Side-chain swaps in a minibinder against a PapB/FocB family regulator

The target is the PapB/FocB family fimbrial expression transcriptional regulator from Escherichia coli.

Target sequence: MAHEQFEALIEISSIHSHKVIPALYDHLVKGISRKEVCQQHGVNAGYLSICIKRLAQVERIVSSLVRFY

Starting binder sequence: MSSSFSFRSFLELLSAAVRKIAEEARRGISREQKEEFLELLRLFLDAAEFWEKYAEREELREAIRAFRREAEEALREVERAS

Structure prediction before any mutation:
Amino acid sequence: MAHEQFEALIEISSIHSHKVIPALYDHLVKGISRKEVCQQHGVNAGYLSICIKRLAQVERIVSSLVRFY
Amino acid sequence: MSSSFSFRSFLELLSAAVRKIAEEARRGISREQKEEFLELLRLFLDAAEFWEKYAEREELREAIRAFRREAEEALREVERAS
């Protein structure tokens, strides 16, 4: 995932946690494993999974909206 | 401070797409378009259910609920389309 795409998806999402946003960046942009980002950032693995799913849903919806604009 | 404004703008874009889908369904759509619109509306509703569950503020939850109602109505219109 590109840096600019990540920033846009976070801004659209309702994710506000100051700990989870850097963990998501390290995982989705830098490719660091889920286990490692949870350890490094002190983020609950279940919560990280919820946030990853939310970002994936937002990304799919944004992609689907292109046909209307 | 402005992240809820961005999300609301996103919901407005979704609502516009949902209204366009409903309008097309009322005019008649092919079986292929019907299947595509059903899949799209189900994606929107699945996401909205998830967003509502984890929304931090009641005003945001209310906006998501209003979108869900609109999308559910559009889904019924598409299901009726021939």

All structures and changes in binding described here are computed predictions, with nothing measured in the lab.

1. Introduce p.Phe44Met/p.Ala63Met and what you get is no real shift in predicted binding. In the binder's second helix, Met44 takes over the phenylalanine's hydrophobic contact with target Ile61, while position 63, in the third helix, has no lasting target contact in either form. Some first-helix contacts with target Leu65, Phe68 and Tyr69 drop out at no apparent net cost. The starting design remains the parent sequence, the one on which the next mutant is built.

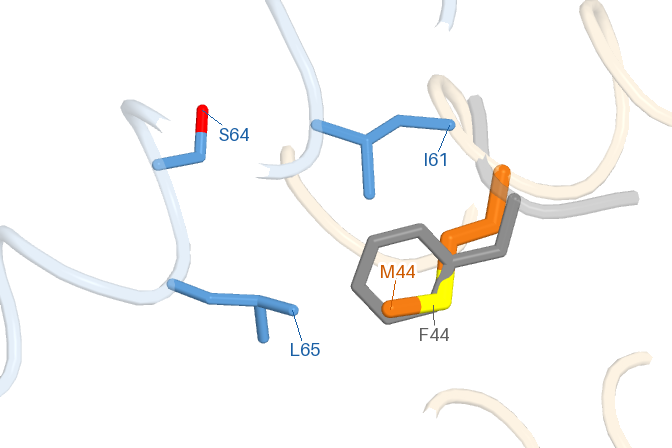
The p.Phe44Met swap, with the old side chain in gray, the new one in orange, and target Ile61, Ser64 and Leu65 in blue. Throughout, dashed lines are the polar contacts of just the one model drawn; some don't hold up in repeat predictions, and the text doesn't count them.

2. The predicted outcome of p.Ala47Lys for engagement of the target is a large loss. The binder's small Ala47, in the second helix, rests against target Gln57, and with lysine there the complex cannot be modelled reliably. A long, positive side chain may be unwelcome near target Arg54 and Arg60, though the uncertain structure cannot confirm this. The swap is dropped.

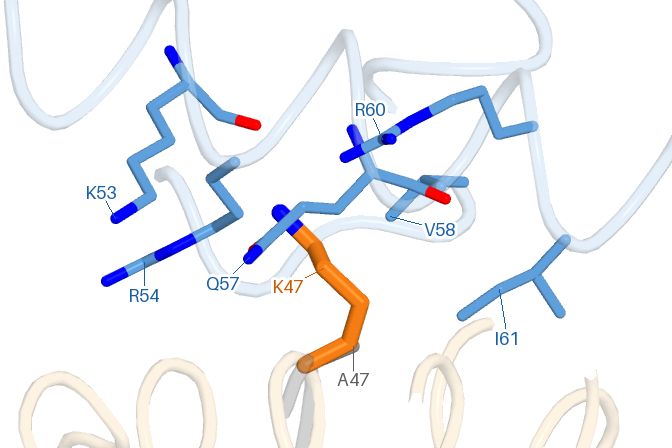
The p.Ala47Lys mutant laid onto the parent's pose, with target Lys53, Arg54, Gln57, Val58, Arg60 and Ile61.

3. Consider p.Glu24Gln. Relative to the parent sequence, predicted affinity is neither raised nor lowered. Neither side chain at this first-helix position keeps hold of the target, which probably explains why removing the charge matters little. Binder Lys20 gains a hydrogen bond to the backbone of target Phe68 without evident benefit, and the parent stays.

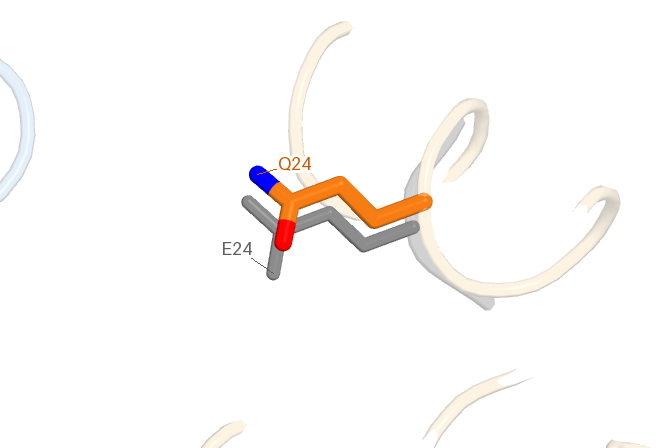
The p.Glu24Gln swap, with no target residue near enough to draw.

4. For p.Phe50Glu, modelled binding to the target is steady. The second-helix Phe50 lies across target Ile50, Lys53, Arg54 and Gln57, whereas glutamate only grazes Arg54. Binder Tyr54 picks up contact with that arginine, perhaps compensating, while binder Ser6 loses its packing against target Glu11. Phe50 is retained, but a residue with broad contacts can evidently be replaceable.

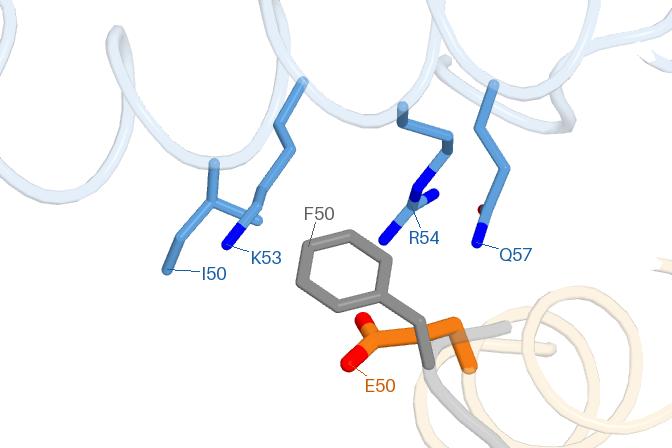
The p.Phe50Glu swap beside target Ile50, Lys53, Arg54 and Gln57.

5. After p.Phe7Ala, the expected affinity for the target is lower. Phe7, in the binder's first helix, only brushes target Ile12 and Ser13, and alanine just reaches target Glu11. Binder Leu14 also loses contact with target Ile61, so the ring may support the surrounding hydrophobic surface more than its own light contacts suggest. The parent keeps Phe7.

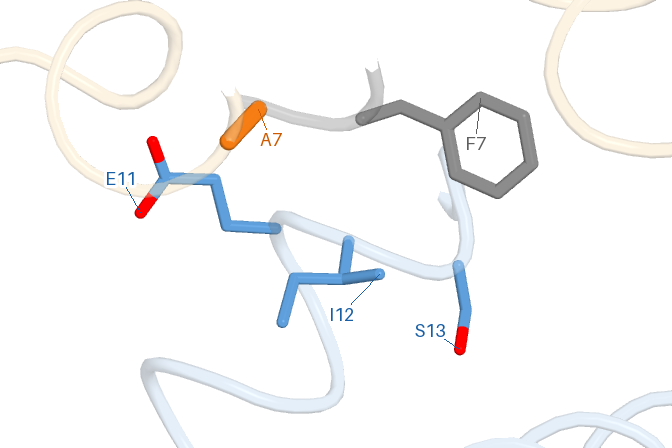
The p.Phe7Ala swap near target Glu11, Ile12 and Ser13.

6. With p.Phe10Trp, the modelled complex seems more loosely bound. Phe10 projects from the binder's first helix into a hydrophobic cluster of target Ile12, Val58, Ile61 and Val62. The tryptophan mutant has no dependable placement on the target, so its contacts cannot be read. A reasonable inference is that the larger indole overfills a space suited to a phenyl ring, and the swap is discarded.

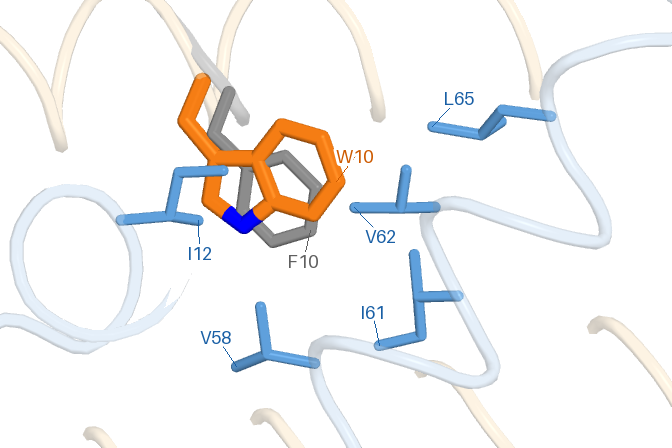
The p.Phe10Trp swap among target Ile12, Val58, Ile61, Val62 and Leu65.

7. Introduce p.Tyr54Ile and what you get is a decline in predicted binding. At this position, late in the binder's second helix, both side chains lean on target Ile50, so the contacts do not explain the loss. Isoleucine branches close to the backbone and has no polar group, either of which might matter here. The parent is unchanged.

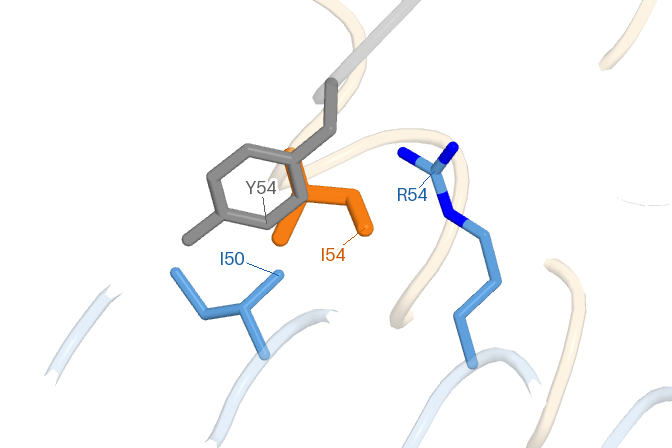
The p.Tyr54Ile swap with target Ile50 and Arg54.

8. The computed outcome of p.Leu13Ala for engagement of the target is essentially no change. Leu13, in the binder's first helix, lies against target Tyr69 and hydrogen-bonds to it through its own backbone. Alanine keeps neither interaction, and binder Leu43 also lets go of target Arg60. These contacts appear dispensable in this setting, but with nothing gained, leucine stays.

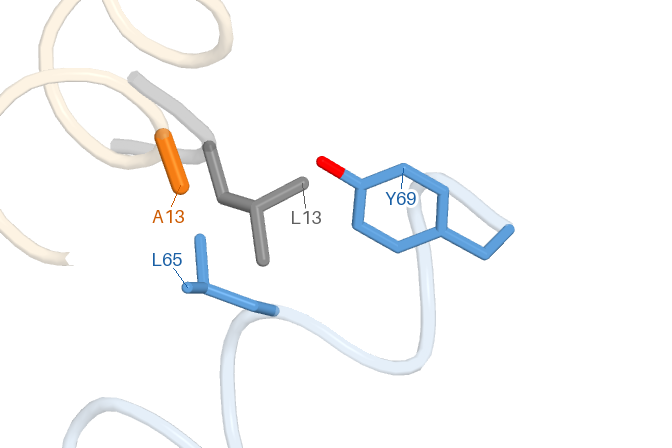
The p.Leu13Ala swap next to target Leu65 and Tyr69.

9. Consider p.Asp46Gln. Relative to the parent sequence, predicted affinity is lowered. The second-helix Asp46 forms a hydrogen bond with target Gln57, which the longer, neutral glutamine merely skims. New packing between binder Phe7 and target Ile12 does not make up the difference. The lost bond, or the lost negative charge beside a basic stretch of the target, may be responsible. Asp46 is kept.

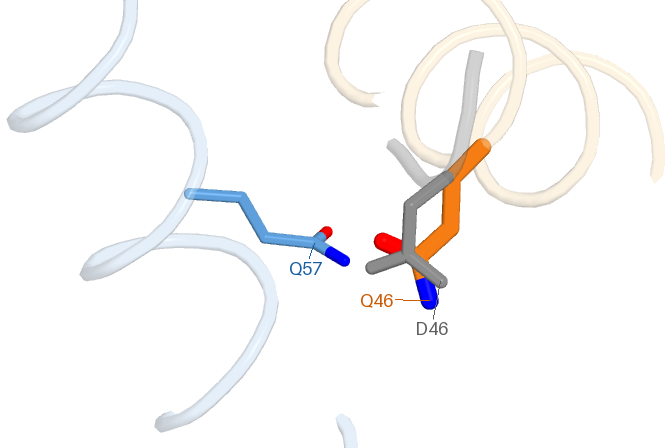
The p.Asp46Gln swap facing target Gln57.

10. For p.Lys20Tyr/p.Ala47Ser, predicted binding holds steady. Both new binder residues inherit the old contacts: Tyr20, in the first helix, meets target Phe68, and Ser47 meets target Gln57. Elsewhere the binder loses the Glu36 salt bridge to target Arg67, the Leu13 hydrogen bond to target Tyr69 and the Ser6 packing against target Glu11. The pair seems tolerated, although opposing effects could be cancelling, and neither swap is adopted.

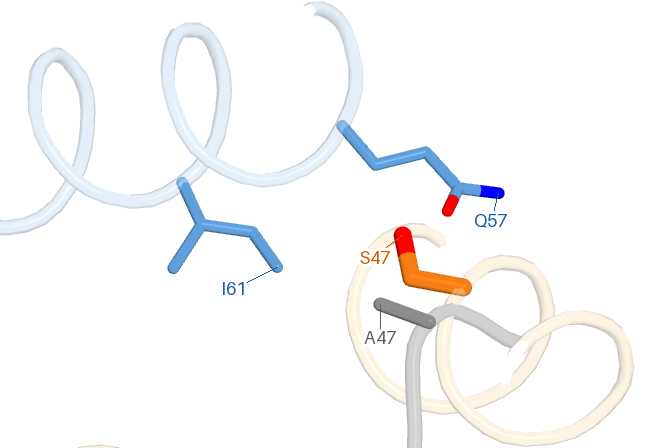
The p.Ala47Ser swap with target Gln57 and Ile61.

11. After p.Phe50Gln, the computed affinity is about the same. Glutamine trades the ring's broad packing for glancing contact with target Arg54 and Gln57, while binder Phe10 extends to target Leu65. Together with the glutamate mutant, this suggests that the present parent does not need an aromatic residue at position 50. The parent sequence carries on as it is.

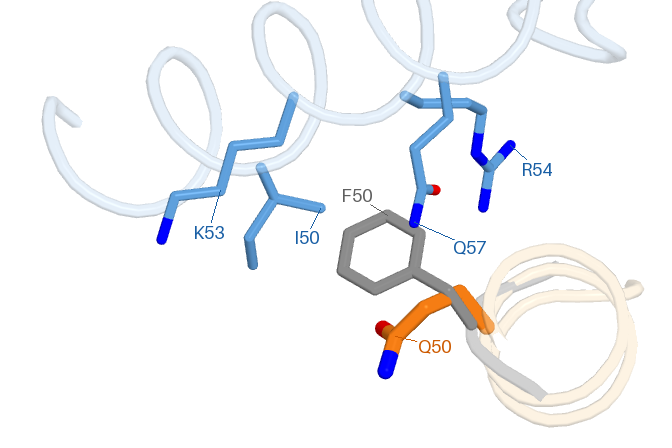
The p.Phe50Gln swap alongside target Ile50, Lys53, Arg54 and Gln57.

12. With p.Ser6Lys, the modelled complex seems more tightly bound. Early in the binder's first helix, Ser6 touches and hydrogen-bonds to target Glu11. Lysine keeps the packing and forms a salt bridge, and this pairing of opposite charges plausibly drives the gain. Along the same helix, Phe7 settles against target Ile12, Phe10 reaches target Leu65, and Lys20 bonds to the backbone of target Phe68. This mutant becomes the parent sequence.

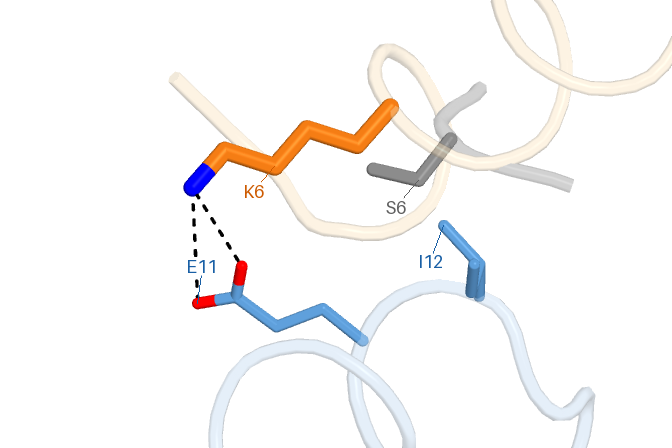
The p.Ser6Lys swap beside target Glu11 and Ile12.

13. Introduce p.Phe37Glu and what you get is weaker predicted binding. The second-helix Phe37 sits at the fringe of target Arg67 and Phe68. Glutamate makes a salt bridge with Arg67, but neighbouring binder Glu36 loses its own, and binder Phe10 slips off target Leu65. The swap apparently just relocates a charge pair while giving up a hydrophobic ring, and it is not kept.

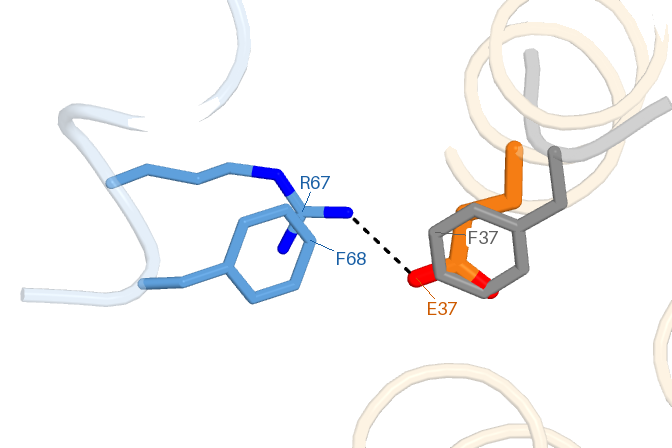
The p.Phe37Glu swap near target Arg67 and Phe68.

14. The predicted outcome of p.Phe44Met alone for engagement of the target is a loss. Methionine contacts target Leu65 as well as Ile61, and binder Phe7 gains target Ser14, but binder Phe10 loses Leu65. A flexible chain may brace this hydrophobic patch less well than a ring. The same swap is neutral in mutant 1, but both the parent and the accompanying swap differ there. Phe44 remains.

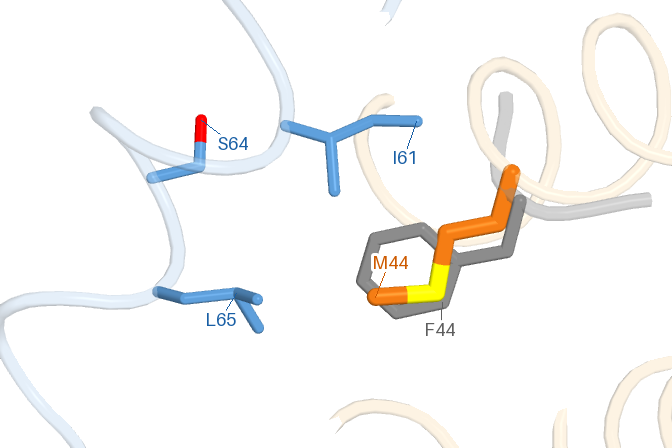
The p.Phe44Met swap with target Ile61, Ser64 and Leu65.

15. Consider p.Ala47Gln. Relative to the parent sequence, predicted affinity is raised. Where alanine simply rests on target Gln57, glutamine hydrogen-bonds to target Arg54 and Gln57 and lies against Val58 and Ile61. Binder Trp51 exchanges contact with target Ile61 for a hydrogen bond to the backbone of target Ile12, and binder Leu40 and Phe50 gain target Ser64 and Ser14, respectively. Since a long neutral amide fits, lysine's earlier trouble more likely reflects charge than size alone. Gln47 joins Lys6 in the parent.

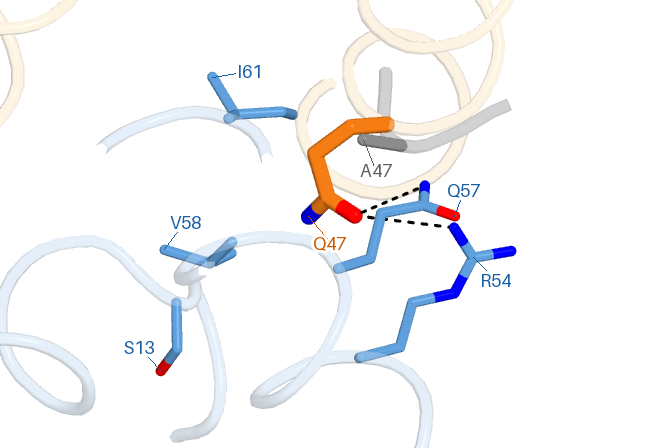
The p.Ala47Gln swap among target Ser13, Arg54, Gln57, Val58 and Ile61.

16. For p.Lys20Arg/p.Gln47Ala, modelled binding is much lower. Binder Arg20 preserves lysine's packing and hydrogen bond with target Phe68. Binder Ala47, however, forfeits the glutamine's hydrogen bonds and scarcely reaches target Gln57 and Ile61. Binder Trp51 returns to target Ile61, while other second-helix contacts with target Ser14, Gln57 and Ser64 disappear. The previous mutant points to the reversal at position 47 as a likely cause, though arginine may contribute. Both swaps are dropped.

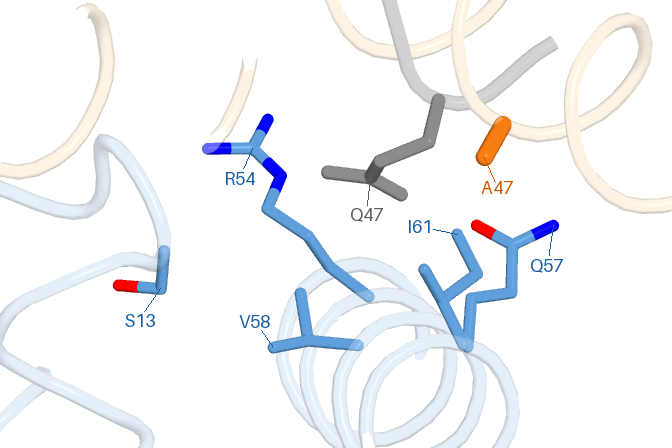
The p.Gln47Ala swap with target Ser13, Arg54, Gln57, Val58 and Ile61.

17. After p.Ala16Gly/p.Tyr54Asn, the expected affinity is much higher. Binder position 16, in the first helix, only brushes target Tyr69 before and after. Binder Tyr54 by now hydrogen-bonds through its backbone to target His16, and asparagine does likewise. The new contacts arise elsewhere, between binder Phe37 and target Phe68 and between binder Phe50 and target Ile15. The helices may be seating differently, but the local contacts do not explain so large a gain, and neither swap can be credited alone. Both enter the parent sequence.

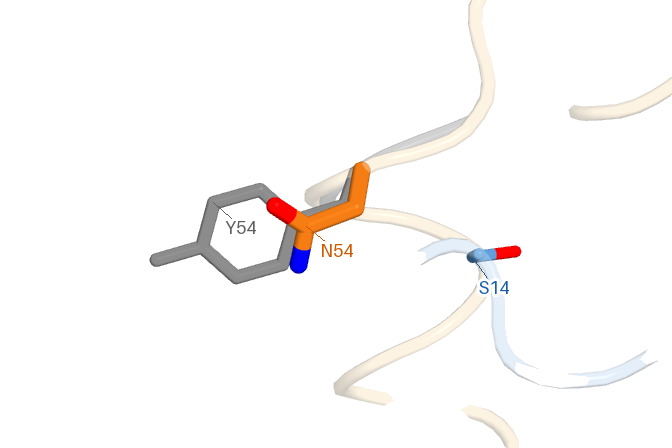
The p.Tyr54Asn swap near target Ser14.

18. With p.Ser4Lys, the modelled complex seems about as tightly bound. Near the start of the binder's first helix, neither serine nor lysine makes a persistent target contact. Unlike the lysine at position 6, this one finds no acidic partner on the target, which probably explains why it adds nothing. The swap is left out.

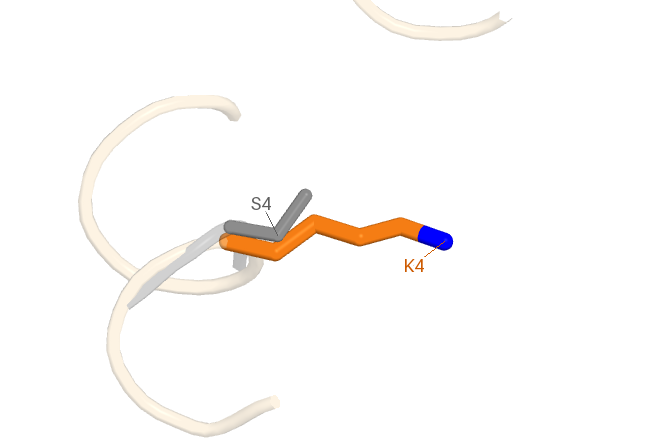
The p.Ser4Lys swap, with no target residue close enough to show.

The best design overall is mutant 17, which carries p.Ser6Lys/p.Ala16Gly/p.Ala47Gln/p.Tyr54Asn and is predicted to bind far better than the start, with a confidently modelled interface.

Final binder sequence: MSSSFKFRSFLELLSGAVRKIAEEARRGISREQKEEFLELLRLFLDQAEFWEKNAEREELREAIRAFRREAEEALREVERAS

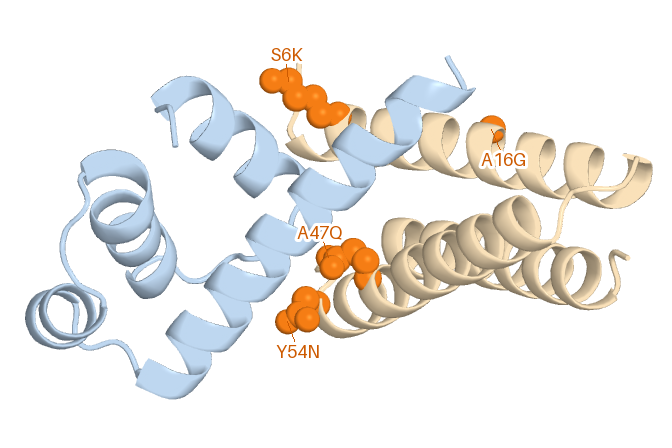
The whole final complex, with the target in pale blue, the binder in pale orange and the side chains that differ from the start as orange spheres.

The predictions favor a binder that covers the target's hydrophobic Ile12, Ile61, Val62, Leu65 and Phe68 with its first two helices. On the binder, phenylalanine is preferred at positions 7, 10, 37 and 44 over the replacements tried, with Leu14, Ala17, Ile21, Leu40 and Leu43 completing the surface.

Around that patch, they favor polar side chains with specific partners: binder Lys6 for target Glu11, and binder Asp46 and the neutral amide of Gln47 for target Arg54 and Gln57. Binder Gly16 and Asn54 are favored as a pair. Binder positions 4, 13, 24 and 50 tolerate the swaps tried, although position 50 is tested only before it acquires contacts with the target's loop.

The changes to avoid on the binder, by these predictions, are enlarging Phe10 to tryptophan, trimming Phe7 to alanine, and placing glutamate at 37, methionine alone at 44, glutamine at 46, lysine at 47 or isoleucine at 54. A new contact is best judged together with whatever its neighbours lose.